Researcher: The site on this phage tail assembly protein from Burkholderiales features a lysine in a loop, and the binder is an antibody Fv.

Target: MAKLTLKHPLVVGKTTIAHLTFREYTTAEDYLAFDKRGGVAQRIALIASMTGTDEELVKRLRGPDYRRAEKMADGLMAADEDEAGDGAGDESDTSPEDPQAAEAQKK

Starting design: VH: QVQLVQSGAEVKKPGASVKVSCKASGYTSTEPYSNWVRQAPGQGLEWMGDIDLEKGKIQYDKKFQGRVTMTRDTSISTAYMELSRLRSDDTAVYYCARDGYSENGVYGILVWGQGTTVTVSS VL: DIQMTQSPSFLSASVGDRVTITCRASQGISSFLAWYQQKPEKAPKRLIYAASNLQSGVPSRFSGSGSGTEFTLTISSLQPEDFATYYCQQEYSSLYTFGQGTKLEIK

In silico complex, binder last:
């Protein structure tokens, strides 16, 4: 699991939340965030799902901490895209004579 | 082995005040909040307020604002709650309860005293 | 300011029964909820913290679930020692509040 140390911890009641902990993997449930409208609302839902943190608490992150959390979520999504495309992505152009062109783009 | 030991039962007349003490014995948590919670006969738990034993910061529930005073003496690890202008409906068991961190980092009530019965009657 | 409402206020059950007690918050409290058991003339004892975490030394037949505004305490197989009054309590605000309690009695 990857920990994000908050520069500005969240205080809830008498509790201090100093870290967000991201799973090392995503699930289809994380992708439900994309049913949300708007980029920021979508990102908040994604961070909330990936860390097991309530969306209302994610909304309270200070801007710099939100940006860092967004970056970690984007990194997990990027890893999914890379893995999904390895050896399986057939985006073949019908360009004549080069049956290997689609494979070259992901490697 | 941390215990919270409270002062003994009290019988008071309406209009009087009562001061209940709560001493921590054995190894004590480094987390300093002491809560006060009361329970009238046959009724539920009612949070009254807390005090930060290290810094002295106090919070009262609005129901008790103006009648309750919470203090502490850090040299003897003791918290105090004083309730003034007592009424018959202040008859209750008064608990002290200490906060601490749980395994997942949530701060909340961990340890309770044995309770102090306060009876207010004519 | 956060009001906690328990349901039911009174429950009659037999040894071996599965029981469920609910607690509803007047606003979102994330997972900042604890459950307490109180026997007559005794101080309360914490069973569950952070909505679903079992307190050390509490039997595994106790479990908690929920987040946001609705929470449940479940006892999977009632034992004679479980007949008591149960309270939920929010820790989302530094001004704690308790539910009114649920008295669980032998049928």
């Amino acid at each position: 699991m990857a920990k994000l140390t908050l520069k500005h911890p969240l205080v809830v009641g008498k509790t201090t939340i100093a870290h967000l902990t991201f799973r090392e993997y995503t699930t289809a449930e994380d992708y439900l965030a994309f049913d949300k409208r708007g980029g920021v609302a979508q990102r908040i839902a994604l961070i909330a799902s990936m860390t097991g943190t309530d969306e209302e608490l994610v909304k309270r992150l200070r801007g710099p901490d939100y940006r860092r959390a967004e970056k970690m979520a984007d990194g997990l999504m990027a890893a999914d895209e890379d893995e999904a495309g390895d050896g399986a992505g057939d985006e073949s152009d019908t360009s004549p004579e080069d049956p290997q062109a689609a494979e070259a783009q992901k490697k | 082995q941390v215990q919270l030991v409270q002062s003994g039962a009290e019988v008071k007349k309406p209009g009087a005040s009562v001061k209940v003490s709560c001493k921590a014995s054995g190894y004590t948590s480094t987390e300093p909040y002491s809560n006060w919670v009361r329970q009238a006969p046959g009724q539920g738990l009612e949070w009254m307020g807390d005090i930060d034993l290290e810094k002295g910061k106090i919070q009262y529930d609005k129901k008790f604002q103006g009648r309750v005073t919470m203090t502490r003496d850090t040299s003897i690890s003791t918290a105090y709650m004083e309730l003034s202008r007592l009424r018959s409906d202040d008859t209750a068991v008064y608990y002290c309860a200490r906060d601490g961190y749980s395994e997942n980092g949530v701060y909340g009530i961990l340890v309770w005293g044995q309770g102090t019965t306060v009876t207010v009657s004519s | 300011d956060i009001q906690m409402t328990q349901s039911p206020s009174f429950l009659s059950a037999s040894v071996g029964d599965r029981v469920t007690i609910t607690c509803r918050a007047s606003q979102g409290i994330s997972s900042f909820l604890a459950w307490y058991q109180q026997k007559p003339e005794k101080a309360p004892k914490r069973l569950i913290y952070a909505a679903s975490n079992l307190q050390s030394g509490v039997p595994s037949r106790f479990s908690g679930s929920g987040s946001g505004t609705e929470f449940t305490l479940t006892i999977s197989s009632l034992q004679p020692e479980d007949f008591a009054t149960y309270y939920c309590q929010q820790e989302y605000s530094s001004l704690y509040t308790f539910g009114q309690g649920t008295k669980l009695e032998i049928k």

Numbering each chain sequentially, what surrounds that lysine?

Modeller: Every structure and outcome here is a computed prediction, with nothing measured. Target Lys14 forms salt bridges with heavy Asp50 and Asp99, hydrogen-bonds to heavy Asn35, and lies against heavy Tyr33, heavy Tyr107 and light Tyr96. I call binder residues heavy or light; the others are the target's.

Researcher: The first design changes heavy valine 106 and light tyrosine 92 to asparagine. The valine grazes Thr15; the tyrosine rests on Val12 and shares a backbone hydrogen bond with Gly13. What happens?

Modeller: It ranks lower, so the start remains the incumbent. Light Asn92 keeps the backbone bond and hydrogen-bonds to Arg60 but leaves Val12, while heavy Asn106 has no lasting contact. The pose shifts, and heavy Tyr107 loses Lys14. Lost packing may be the cost, though neither mutation is isolated.

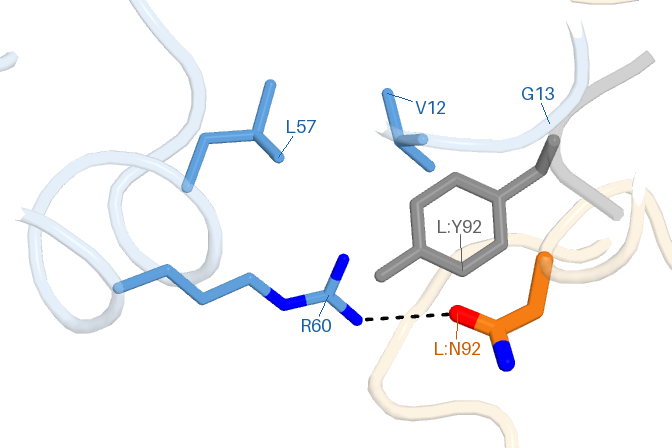
Light tyrosine 92 to asparagine near Val12, Gly13 and Arg60, with the old side chain gray, the new orange and target residues blue. In every panel, a dashed line is a polar contact in that particular model; the description keeps to bonds found in a majority of the models.

Researcher: What about heavy tyrosine 33 to glutamate, asparagine 35 to serine and valine 106 to aspartate? The first two contact Lys14, and the valine skims Thr15.

Modeller: That ranks far lower, and the binder cannot be placed reliably. Stripping a ring and a hydrogen-bond partner from the lysine's pocket is a plausible cause, but there are no contacts to confirm it.

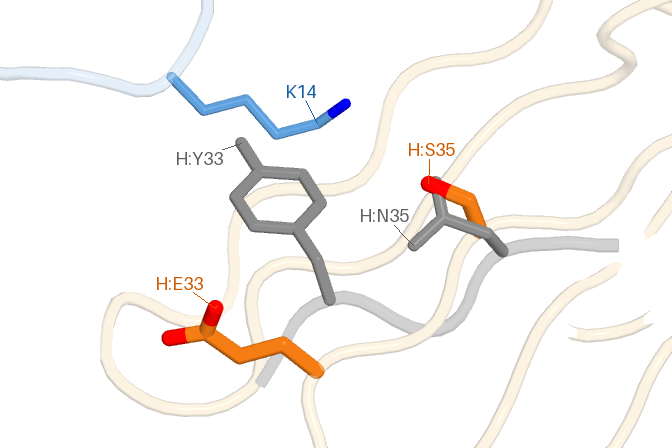
Heavy tyrosine 33 to glutamate and asparagine 35 to serine, beside Lys14.

Researcher: Light Ser30 touches and hydrogen-bonds to Asp54. How does light serine 30 to isoleucine fare?

Modeller: It ranks higher and becomes the incumbent. Light Ile30 lies against Asp54, Glu56 and Leu57. Light Ser31 takes over the bond to Asp54, light Phe32 reaches Leu57, and light Tyr92 hydrogen-bonds to Arg60. A larger nonpolar side chain probably suits the leucine and the carbon stems of those acids.

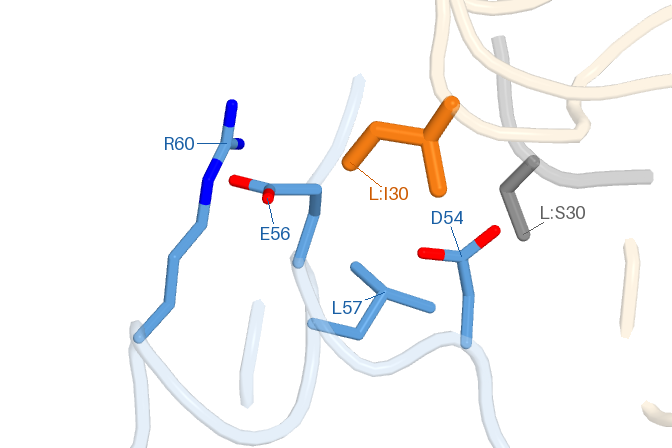
Light serine 30 to isoleucine with Asp54, Glu56, Leu57 and Arg60.

Researcher: And heavy asparagine 104 to aspartate, where the asparagine has no steady contact?

Modeller: The design ranks far lower. The aspartate finds no partner either, and heavy Tyr107 loses its Lys14 contact and backbone bond to Thr15. An unpartnered charge may unsettle this binder loop.

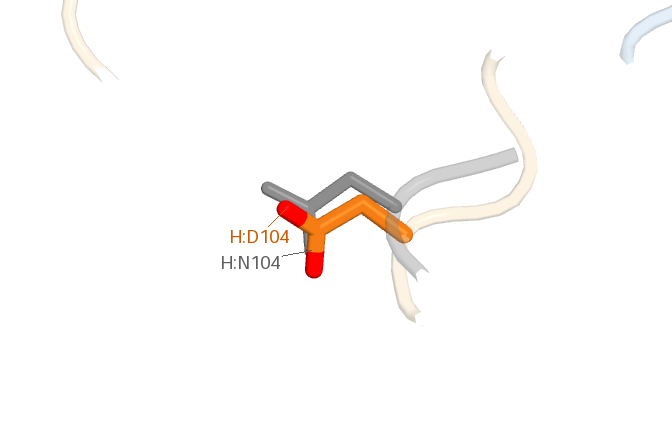
Heavy asparagine 104 to aspartate, with no target residue close enough to draw.

Researcher: Next come heavy glycine 105 to tyrosine, light glutamate 91 to aspartate and light serine 94 to histidine. The glycine brushes Thr15 and Thr16, the glutamate brushes Val12 and Gly13, and the serine sits against Gly13.

Modeller: Together they rank higher, and all are carried forward. Heavy Tyr105 covers Thr15, Ile17 and Leu57, light His94 meets Lys14, and light Asp91 only grazes Gly13. Heavy Asn104 now reaches Ile17 and the His19 backbone, and heavy Val106 meets Lys14 as heavy Tyr107 lets go. The tyrosine's new packing may help, but the credit belongs to the set.

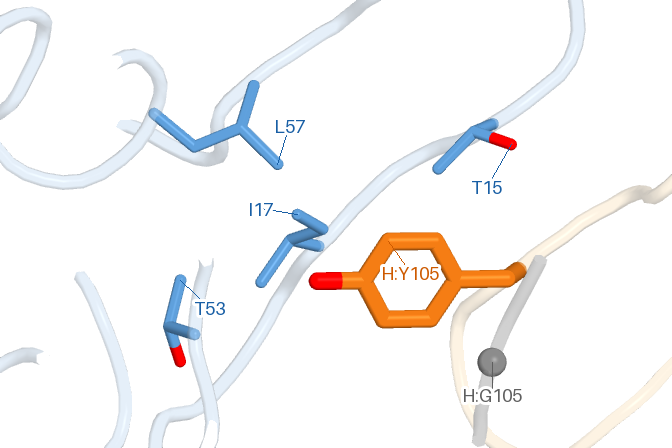
Heavy glycine 105 to tyrosine among Thr15, Ile17, Thr53 and Leu57.

Researcher: Now heavy serine 34 to leucine accompanies heavy asparagine 104 to aspartate. The serine has no stable contact; the asparagine touches Ile17 and bonds to the His19 backbone.

Modeller: This pair ranks higher, giving a new incumbent. Heavy Asp104 keeps Ile17 and hydrogen-bonds to the backbones of Ala18 and His19 and to the His19 side chain. Heavy Leu34 stays off the target. A carboxylate accepts hydrogen bonds well, and unlike before it has partners within reach, which may explain the reversal. The leucine could also contribute indirectly.

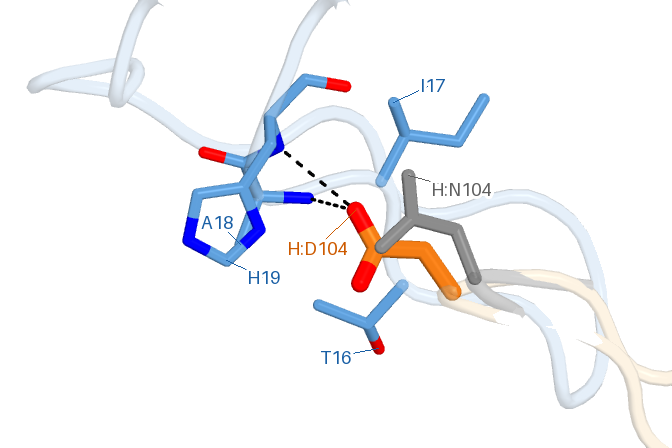
Heavy asparagine 104 to aspartate beside Thr16, Ile17, Ala18 and His19.

Researcher: Light His94 now lies against Gly13 and Lys14. What does light histidine 94 to aspartate do?

Modeller: It ranks far lower. The aspartate touches both residues but forms no salt bridge, and heavy Asp104 loses Ile17 and its bonds to the target backbone. Lys14 already has acidic partners, so another may add little, though the local contacts don't explain the distant loss.

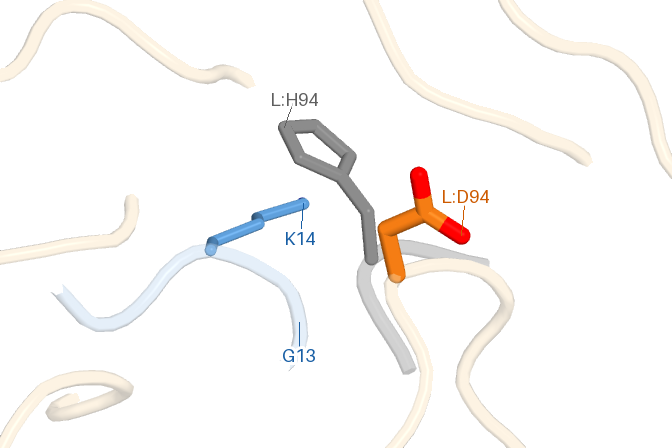
Light histidine 94 to aspartate next to Gly13 and Lys14.

Researcher: Consider heavy aspartate 104 to asparagine, light isoleucine 30 to arginine and light histidine 94 to glutamine. The aspartate holds Ile17 through His19, the isoleucine meets Asp54, Glu56 and Leu57, and the histidine meets Gly13 and Lys14.

Modeller: Against the incumbent, that ranks far lower. Light Arg30 makes a salt bridge with Asp54 but sits near the likewise positive Arg60, which light Tyr92 releases. Heavy Asn104 merely skims Thr15, and light Gln94 keeps only Gly13. The new bridge seemingly cannot repay the combined losses.

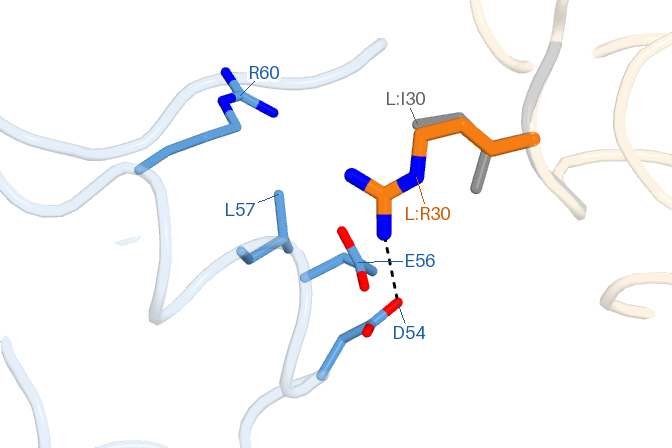
Light isoleucine 30 to arginine near Asp54 and Arg60, with the old binder laid onto the new pose.

Researcher: What of heavy aspartate 99 to proline, heavy tyrosine 105 to phenylalanine and light tyrosine 96 to arginine? Heavy Asp99 and light Tyr96 both bond to Lys14, while heavy Tyr105 covers Thr15 and Ile17.

Modeller: It ranks far lower, with no dependable pose. Removing an acid and adding a positive charge beside the lysine probably spoils its pocket. The phenylalanine cannot be judged separately.

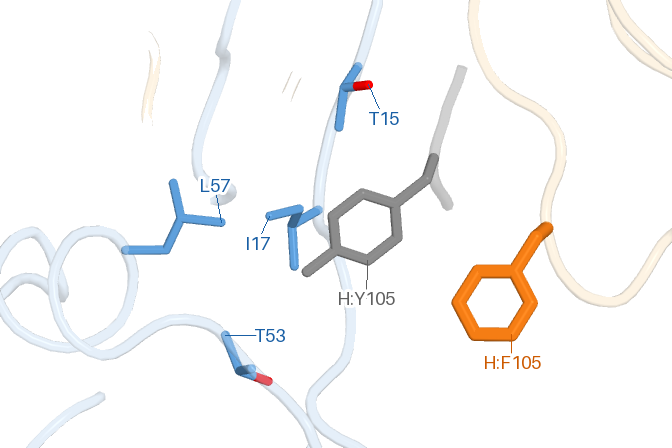
Heavy tyrosine 105 to phenylalanine near Thr15 and Ile17, with the variant laid onto the earlier design's pose.

Researcher: Light Phe32 rests on Val12 and Leu57. How about light phenylalanine 32 to tryptophan?

Modeller: The tryptophan ranks lower. It keeps Val12 but trades Leu57 for Thr15; light Tyr92 stops pressing against Arg60, and light Tyr96 loses its bond to Lys14. The bigger ring likely fits this nonpolar patch less well.

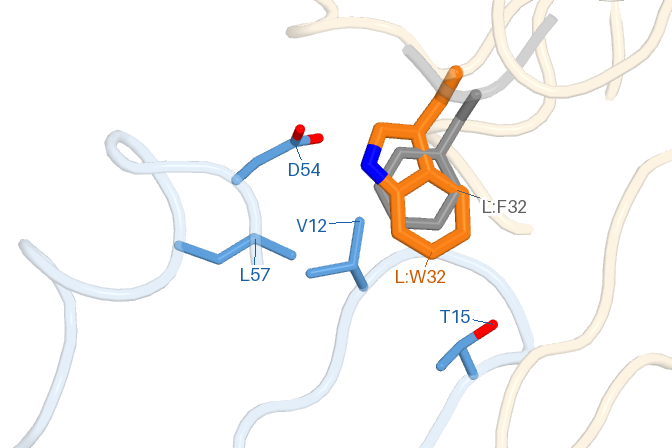
Light phenylalanine 32 to tryptophan with Val12, Thr15, Asp54 and Leu57.

Researcher: Take heavy tyrosine 33 to glutamate, light histidine 94 to glutamine and light tyrosine 96 to aspartate. All the old residues touch Lys14, and the histidine also touches Gly13.

Modeller: The combination ranks far lower. Light Asp96 does form a salt bridge with Lys14, and light Gln94 bonds to the Gly13 backbone, but heavy Glu33 has no settled contact. I infer that the lysine's long carbon stem needs aromatic walls, which extra charge cannot replace.

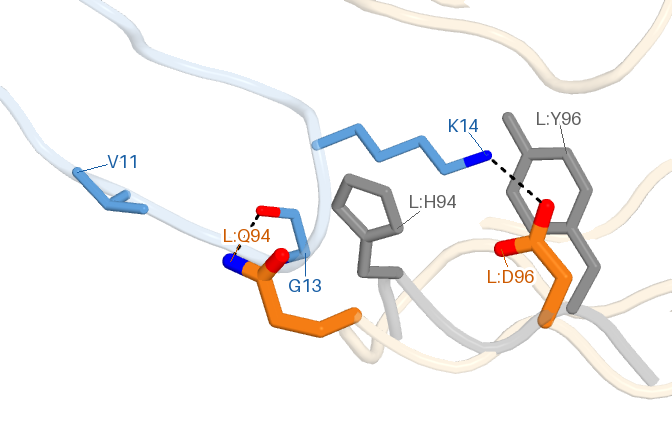
Light histidine 94 to glutamine and tyrosine 96 to aspartate, with Val11, Gly13 and Lys14.

Researcher: Heavy Val106 leans on Lys14 and makes a backbone hydrogen bond to Thr15. What follows from heavy valine 106 to glutamine?

Modeller: That design ranks lower. The glutamine holds neither contact, and heavy Asp104 loses Ile17 and its bonds to the target backbone. The compact, branched valine may help seat this whole binder loop.

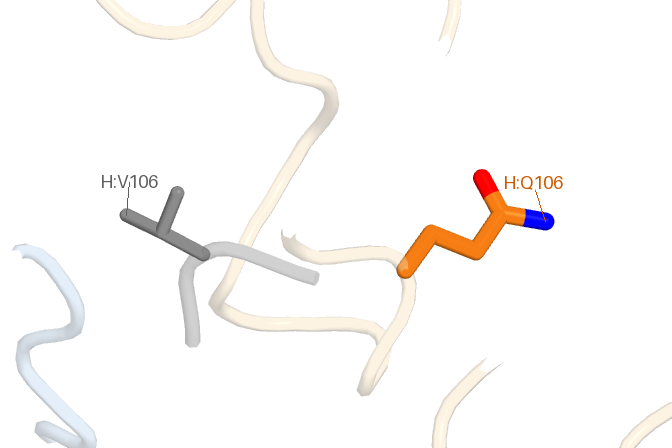
Heavy valine 106 to glutamine, with the old binder laid onto the new pose and no target residue close enough to draw.

Researcher: Suppose heavy valine 106 to glutamine comes with light tyrosine 92 to valine. Heavy Val106 meets Lys14 and Thr15; light Tyr92 meets Val12, Gly13 and Arg60.

Modeller: The pair ranks far lower than the incumbent. The heavy-chain losses recur, and light Val92 keeps Val12 and the Gly13 bond but misses Arg60. Since glutamine alone costs less, losing the tyrosine's reach probably adds to the harm.

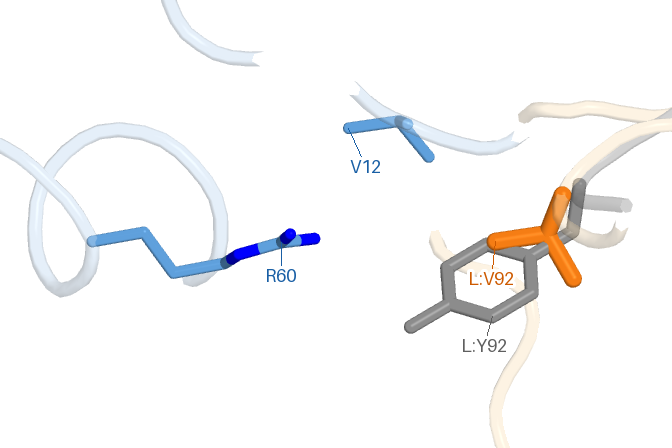
Light tyrosine 92 to valine with Val12 and Arg60.

Researcher: And light tyrosine 92 to proline alone, starting from those same contacts with Val12, Gly13 and Arg60?

Modeller: Proline ranks far lower. The backbone bond to Gly13 survives, but Val12 and Arg60 are lost, as is the bond from heavy Asp104 to the His19 side chain. Every replacement here keeps the Gly13 bond, suggesting that the tyrosine's advantage lies in spanning Val12 and Arg60.

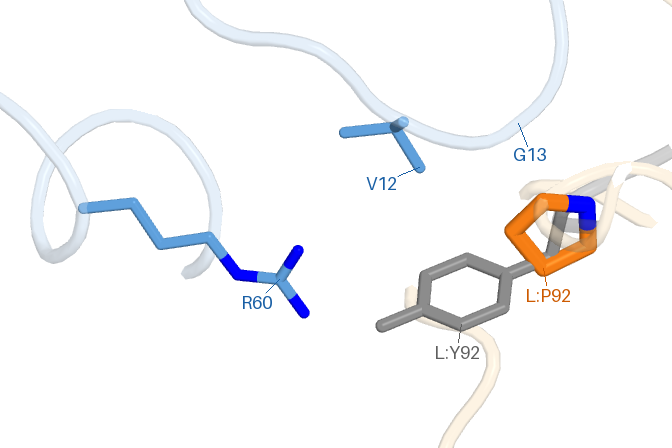
Light tyrosine 92 to proline beside Val12, Gly13 and Arg60.

Researcher: How do heavy aspartate 99 to asparagine, heavy aspartate 104 to phenylalanine and light tyrosine 96 to phenylalanine fare? Heavy Asp99 and light Tyr96 bond to Lys14, and heavy Asp104 holds Ile17 through His19.

Modeller: They rank far lower, and no trustworthy placement emerges. Each removes a charge or hydroxyl used at the interface, which likely matters, but their shares cannot be separated.

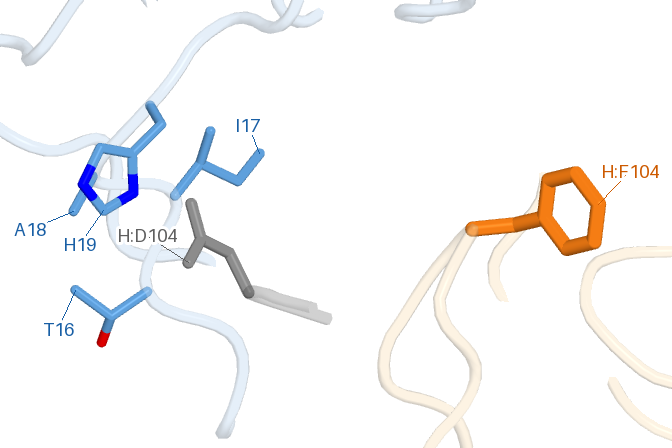
Heavy aspartate 104 to phenylalanine near Ile17, Ala18 and His19, with the variant laid onto the earlier design's pose.

Researcher: Which design is best overall?

Modeller: The one carrying heavy Leu34, Asp104 and Tyr105 with light Ile30, Asp91 and His94. It ranks far higher than the start, and its interface is predicted with confidence.

Final design: VH: QVQLVQSGAEVKKPGASVKVSCKASGYTSTEPYLNWVRQAPGQGLEWMGDIDLEKGKIQYDKKFQGRVTMTRDTSISTAYMELSRLRSDDTAVYYCARDGYSEDYVYGILVWGQGTTVTVSS VL: DIQMTQSPSFLSASVGDRVTITCRASQGIISFLAWYQQKPEKAPKRLIYAASNLQSGVPSRFSGSGSGTEFTLTISSLQPEDFATYYCQQDYSHLYTFGQGTKLEIK

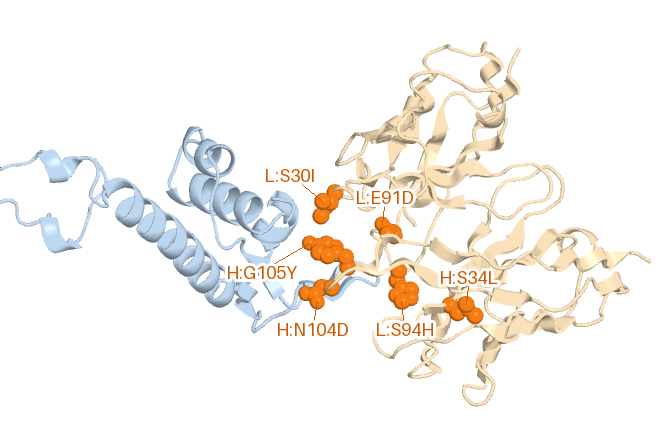
The final complex, with the target pale blue, the binder pale orange and side chains that differ from the start as orange spheres.

Researcher: So what does this target want from a binder?

Modeller: The predictions favor a pocket for Lys14 that combines acids at heavy 50 and 99, a hydrogen-bond partner at heavy 35, and rings at heavy 33, light 94 and light 96. Along Thr15 to His19, they favor compact valine at heavy 106, tyrosine at heavy 105 and aspartate at heavy 104, provided it reaches the target backbone; the latter two succeed only alongside other mutations. Toward Val12 and the helix, they favor nonpolar isoleucine at light 30, phenylalanine over tryptophan at light 32, and tyrosine at light 92. They disfavor trading the pocket's rings for acids, putting positive charge near Lys14 or Arg60, and adding a charge with no partner in reach.